# Minibinder mutations against a Thermofilum KaiC-like protein

The target is a KaiC-like domain-containing protein from Thermofilum.

Target sequence: MSDLVDLLRGGFALEVSGRTGTGRRVYVFSLLSKLVKEGSNTVYMDYASTFWRASKLSRKESFLDKVVFTMPTAVDDAFQLLAGKHDFVVLDSIPRFFMRFGKTYREKWGIVASLLALGLRFAREGGGLIAINYASRGRSFGENIFASYFTHRVTLEEDSEGVRAKLIYPFEEELTYVRF

Starting binder: MEIILLNDENPLLTREEAFEVLKKHYPDAKSLEDIFDIIESQGKKAQPVMKREGDEFKLYFVIRKA

In silico complex, binder last:
Amino acid sequence: MSDLVDLLRGGFALEVSGRTGTGRRVYVFSLLSKLVKEGSNTVYMDYASTFWRASKLSRKESFLDKVVFTMPTAVDDAFQLLAGKHDFVVLDSIPRFFMRFGKTYREKWGIVASLLALGLRFAREGGGLIAINYASRGRSFGENIFASYFTHRVTLEEDSEGVRAKLIYPFEEELTYVRF
Amino acid sequence: MEIILLNDENPLLTREEAFEVLKKHYPDAKSLEDIFDIIESQGKKAQPVMKREGDEFKLYFVIRKA
């Protein structure tokens, strides 16, 4: 078993997926607390109202003081955050962003795909994107379209003994998971 | 719905910077968590919202029913 932090080097575009109640945000905050160092610039795109409960989801409160939480109300403003000079960007979450913008489902798919394409470019330029997604029965929301935009994909799954974190791309490996 | 202007030029405030503005509206609060407790006791929730108005970006703290 590996710690995901050891597998992330330089830029990355990471999907963290799972069902409601698997603790995706707890896992992401744990990961961020290990990745963020003094002087790091982190933007949390918050479409899930995580701002007000973030300290309840993280054991390391001091790193949260330096995180920027914001909810862009226009697509172009969200795109600019990935074009900016940030060390880390979190998208919370792919389904929430999908539902917020676009007049048709075709437009919604295109908007999210465009954001994730910018996220992959951000990763290629040395940035770290973490995108939170919904997953059920081994498939994440929109993976037929979105999976190719991630350098790493992790899923959280429940079993009889708790919640497990599994790397599913670029290779399959059971990770050290966060107990709830 | 209540809206507090956090910044009229920079929509990218850290939690610490947002607290310094919000403290003016909650002068007895020692932390964001104190502010959140007050808001929650009223059956509400809140978040910072980035909005483009013309050529300017503004950051609002939006408080609404939970």

All structures and binding effects here were computed rather than measured, so they may be mistaken.

## Binder helix 1 and strand 2

The first design was p.Ala18Gln + p.Gln47Leu + p.Glu56Lys + p.Phe57Val. Binder Gln47 had hydrogen-bonded to target Asp46 and Ser49 and lain against Met71, Phe57 had touched target Asp77, and Ala18 and Glu56 had no steady partners. It ranked far higher and became the current lead. Gln18 gained a hydrogen bond to the target's Phe69 backbone, Leu47 kept only Met71, and Val57 still met Asp77. The new bond may have helped, but no mutation could be credited alone.

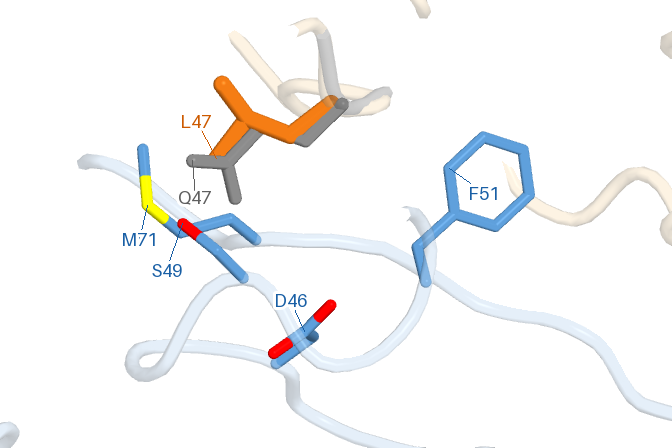
p.Gln47Leu near target Asp46, Ser49, Phe51 and Met71, with the old side chain gray, the new one orange and target residues blue. The close-ups each come from a single predicted structure, whose polar contacts are dashed; the description keeps to bonds found in a majority of the models.

Next came p.Arg15Glu + p.Gln18Ala + p.Leu47Gln + p.Val57Phe, undoing three of those mutations and replacing an arginine that lay against target Phe51, Leu64, Asp65 and Phe69. Predicted binding was much worse, with no reliable placement on the target. An acid beside Asp65 could have been repelled, though the reversions may also have contributed.

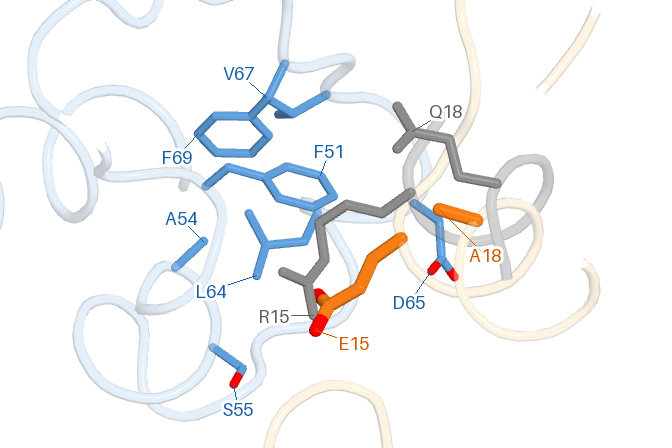
p.Arg15Glu and p.Gln18Ala near target Phe51, Leu64, Asp65 and Phe69.

In p.Glu16Ser + p.Ser41Ala + p.Leu47Val + p.Pro48Phe, the affected contacts were Glu16's with target Asp65 and Lys66, Leu47's with Met71, and Pro48's with Phe51, Phe69 and Met71. Binder Ser41 had none. The design ranked far lower. Ser16 only grazed Asp65, Val47 retained Met71, and Phe48 kept its backbone bond to Met71 but lost both aromatic neighbours. The losses at either 16 or 48 could have been responsible.

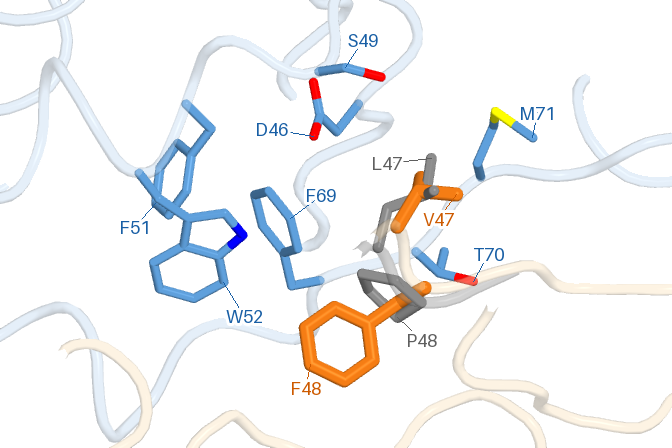
p.Pro48Phe and p.Leu47Val near target Phe51, Phe69 and Met71.

## Along the target's Phe69 to Asp77 stretch

p.Pro11Gly altered a binder loop residue that had only brushed target Thr70. It was predicted to bind better and became the current lead. The Gly11 backbone hydrogen-bonded to Thr70, binder Glu40 gained a salt bridge to target Lys56, and Leu47 shifted from target Met71 to Ser49. Removing the proline ring probably let the loop settle more comfortably.

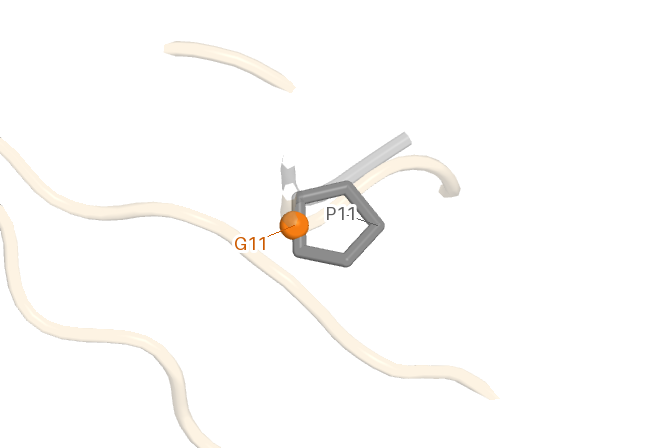
p.Pro11Gly, with no target residue close enough to draw.

p.Arg52Asn replaced the binder arginine that formed a salt bridge with target Asp77. The ranking fell sharply. Asn52 still hydrogen-bonded to Asp77, suggesting that a short, neutral donor could not replace arginine's charge and reach.

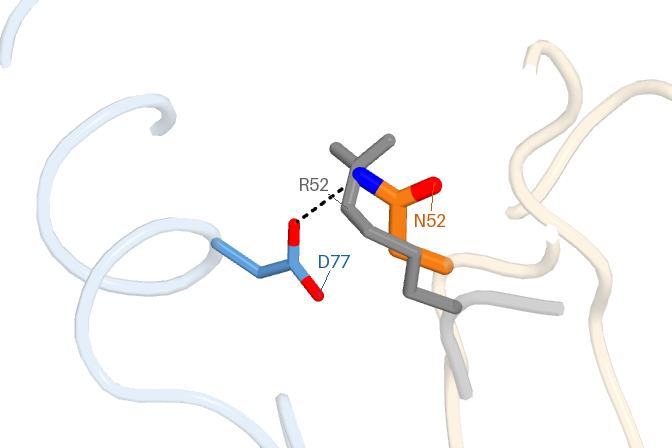
p.Arg52Asn beside target Asp77.

p.Pro48Tyr changed the proline nestled against target Phe51, Phe69 and Thr70, whose backbone paired with Met71. This design ranked far lower, and no dependable complex emerged. Tyrosine was probably too large for the space.

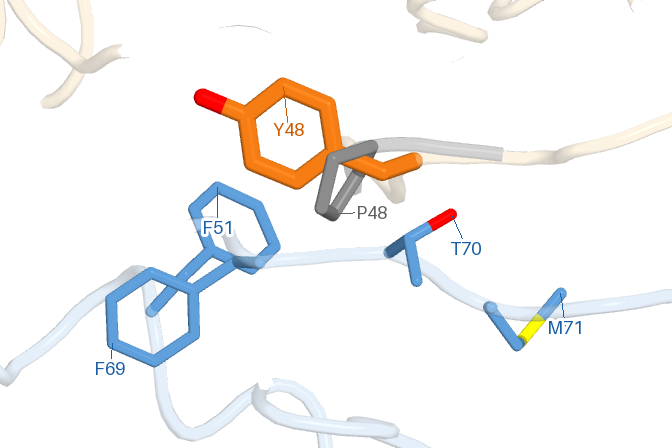
p.Pro48Tyr among target Phe51, Phe69, Thr70 and Met71.

## The binder's helices

p.Leu13Trp + p.Glu16Leu + p.Gln18Trp + p.Glu33Val followed. Binder Leu13 had skimmed target Val67 to Phe69, Glu16 had bonded to Asp65 and Lys66, Gln18 had met Phe51 and Phe69, and Glu33 had hydrogen-bonded to Ser55. The combination was predicted to bind far worse. Trp13 and Val33 hardly reached the target, while Leu16 and Trp18 packed against Asp65 and Phe51, respectively, without hydrogen bonds. Trading polar bonds for hydrophobic surface seemed costly, though the individual effects were inseparable.

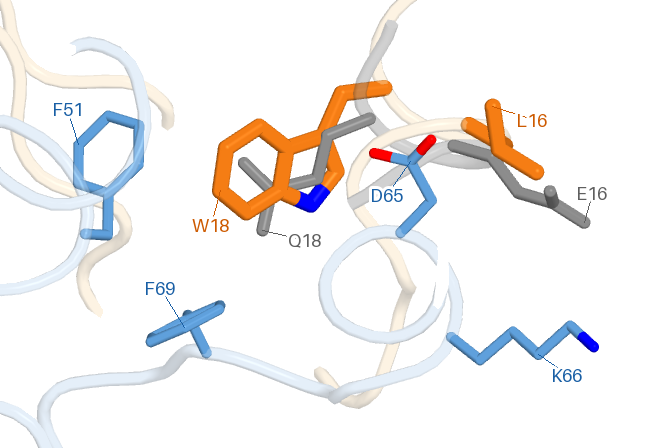
p.Glu16Leu and p.Gln18Trp near target Phe51, Asp65, Lys66 and Phe69.

p.Glu16Tyr removed the binder's salt bridge to target Lys66, along with a negative charge close to Asp65. The ranking was essentially unchanged, so the current lead stayed. Tyr16 kept the backbone bond and packing with Asp65, and binder Arg15 gained a salt bridge to that aspartate. Lost attraction and relieved repulsion may have cancelled.

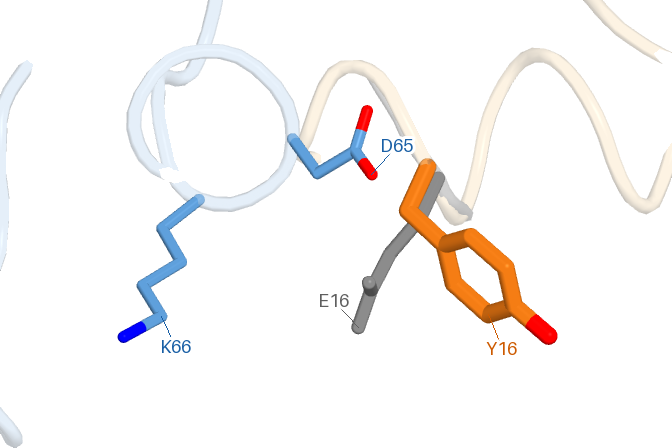
p.Glu16Tyr beside target Asp65 and Lys66.

Another design combined p.Leu13Ile + p.Glu40Lys + p.Arg52Lys + p.Phe61Ile. Binder Leu13 had lightly touched target Val67 to Phe69, Glu40 had met Trp52 and paired with Lys56, Arg52 had paired with Asp77, and Phe61 had rested on Phe51. It ranked much lower. Both isoleucines kept their partners, but Lys40 put a positive charge beside target Lys56, and Lys52 touched Asp77 without a salt bridge. Those electrostatic changes were the likeliest causes.

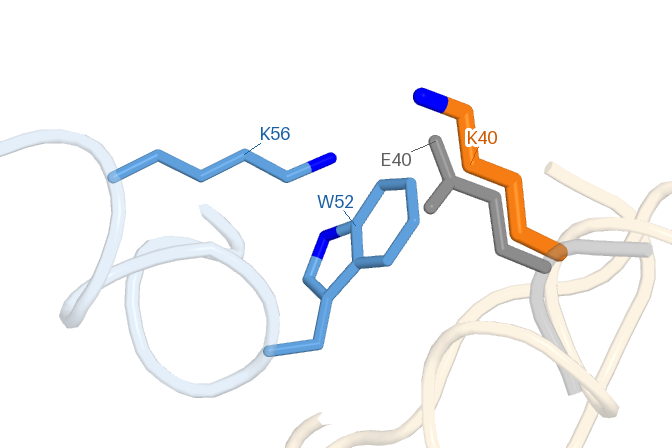
p.Glu40Lys beside target Trp52 and Lys56.

## Around target Phe51 and Phe69

p.Leu47Tyr enlarged the binder residue resting on target Ser49. Predicted binding became much worse. Tyr47 lay on Met71 instead, and binder Glu40 lost its salt bridge to target Lys56, so the ring may have nudged the interface out of position.

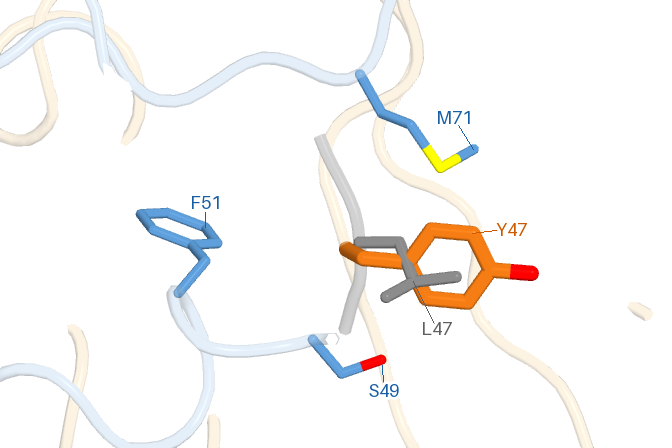
p.Leu47Tyr near target Ser49, Phe51 and Met71.

p.Gln18Glu changed the binder amide that touched target Phe51 and hydrogen-bonded to the Phe69 backbone. It ranked far below the current lead. Glu18 kept Phe51 but lost the bond. Glutamate has nearly glutamine's shape but cannot donate to a backbone carbonyl, and its charge was probably unwelcome among aromatic rings.

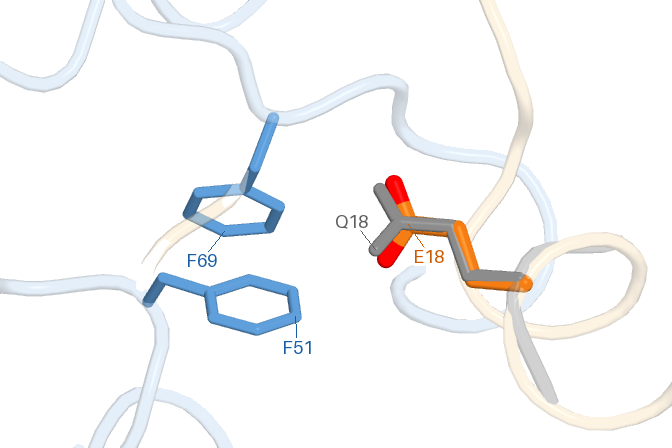
p.Gln18Glu beside target Phe51 and Phe69.

p.Leu59His altered a residue in binder strand 3 that had only slight contact with target Thr70. The result was predicted to bind far worse. His59 hydrogen-bonded to the target's Phe69 backbone while binder Gln18 stopped doing so. Histidine may merely have displaced an existing partner while disturbing the binder's hydrophobic packing.

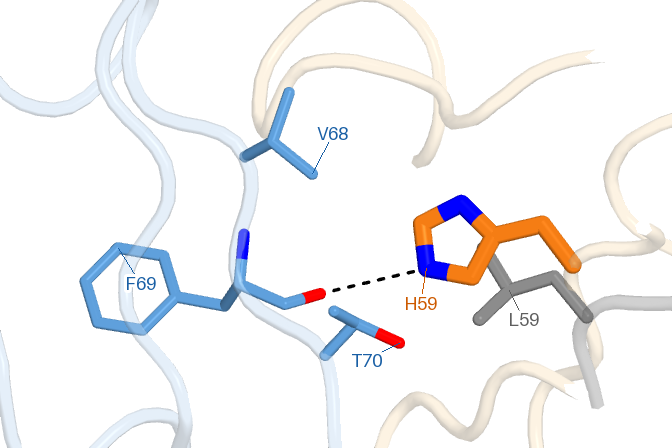
p.Leu59His near target Val68, Phe69 and Thr70.

p.Pro48His revisited the binder proline against target Phe51, Phe69 and Thr70. It ranked far lower, and its docking could not be modelled reliably. As with phenylalanine and tyrosine, the likely problem was a protruding ring where compact proline had fitted.

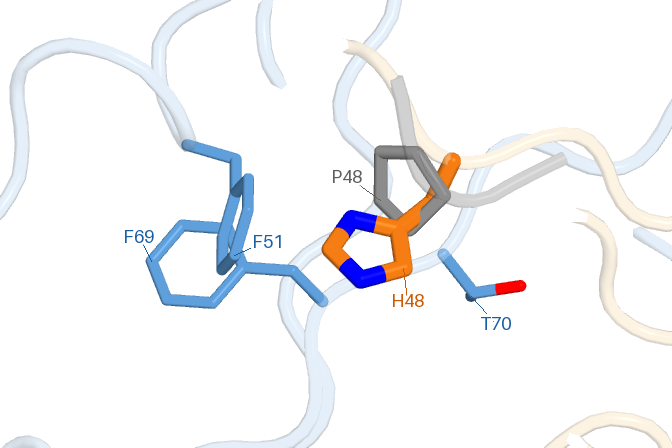
p.Pro48His among target Phe51, Phe69 and Thr70.

p.Arg15Pro replaced the helix 1 residue that lay along target Leu64, Asp65 and Phe69 and bonded to the Val67 backbone. A large drop in ranking followed. Pro15 touched only Phe51, and binder Glu16 lost its backbone bond to target Asp65. Proline lacks both a backbone NH and arginine's reach, which probably loosened this patch.

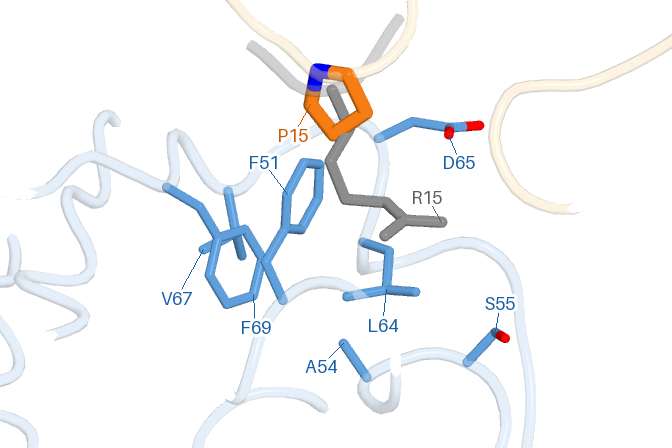
p.Arg15Pro near target Phe51, Leu64, Asp65, Val67 and Phe69.

## Further along helices 1 and 2

p.Val21Ala trimmed a helix 1 residue with no steady target contact. It ranked higher and became the current lead. Ala21 made no steady contact either, and Gly11's bond to target Thr70 disappeared, so the contacts did not explain the gain. Alanine's preference for helices may have helped.

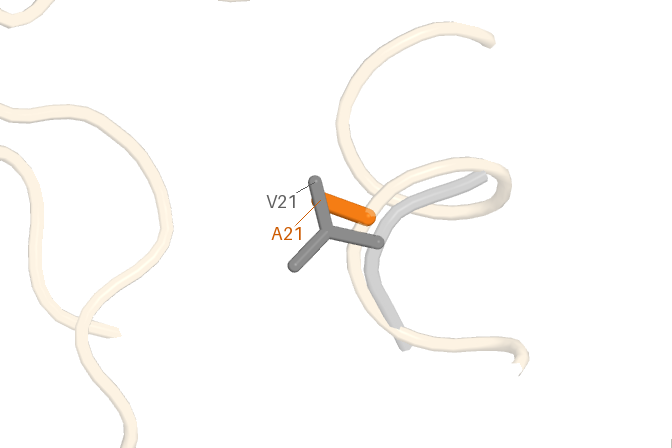
p.Val21Ala, with no target residue near enough to show.

p.Glu33Asn neutralised the helix 2 residue hydrogen-bonded to target Ser55. Predicted binding was about the same, and the mutation was not kept. Asn33 bonded to target Ser55 and Glu61, suggesting that this position did not need a charge.

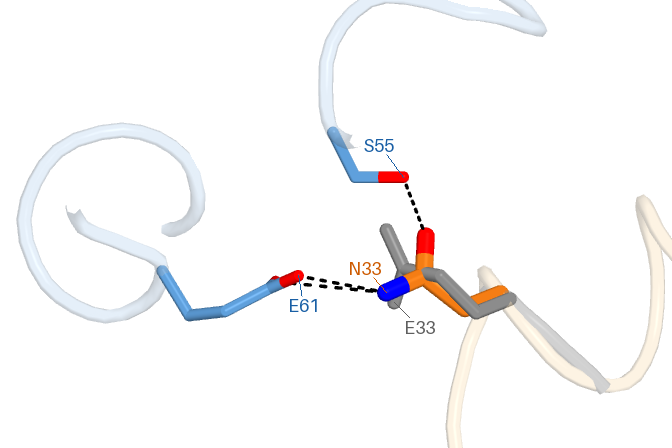
p.Glu33Asn beside target Ser55 and Glu61.

## What the target wants from a binder

The best design carried p.Pro11Gly + p.Ala18Gln + p.Val21Ala + p.Gln47Leu + p.Glu56Lys + p.Phe57Val. It ranked far higher than the start, with a confidently predicted interface.

Final binder: MEIILLNDENGLLTREEQFEALKKHYPDAKSLEDIFDIIESQGKKALPVMKREGDKVKLYFVIRKA

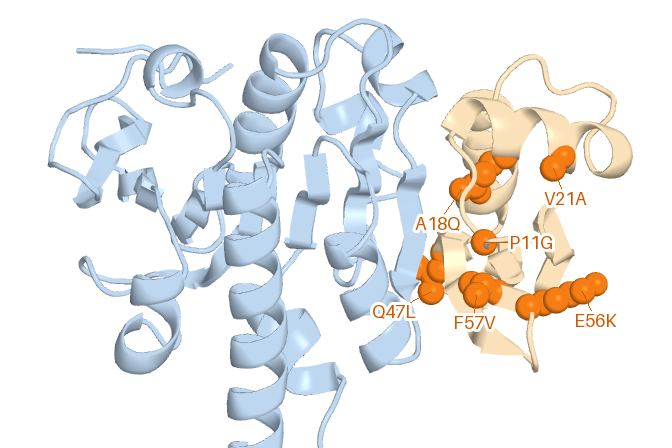
The final complex, with the target pale blue, the binder pale orange and the side chains that differ from the start as orange spheres.

The predictions favor a binder that pairs its backbone with the target in two places: residues 15 and 16 with target Asp65 and Val67, and residues 48 and 50 with target Met71 and Thr73. Between them, binder Leu32, Phe36, Pro48 and Phe61 covered target Phe51, with Phe36 also reaching Trp52.

On the binder, they favor compact proline at 48, arginine at 15, arginine at 52 opposite target Asp77, and probably an acid at 40 opposite target Lys56. Glutamine was preferred to glutamate at 18, although its bond to target Phe69 was absent from the final model. Small residues suited 11 and 21, while 16 accepted tyrosine and 33 accepted asparagine.

The predictions argue against aromatic rings at 47 or 48, proline at 15, histidine at 59, and any change that gives up the salt bridge to target Asp77.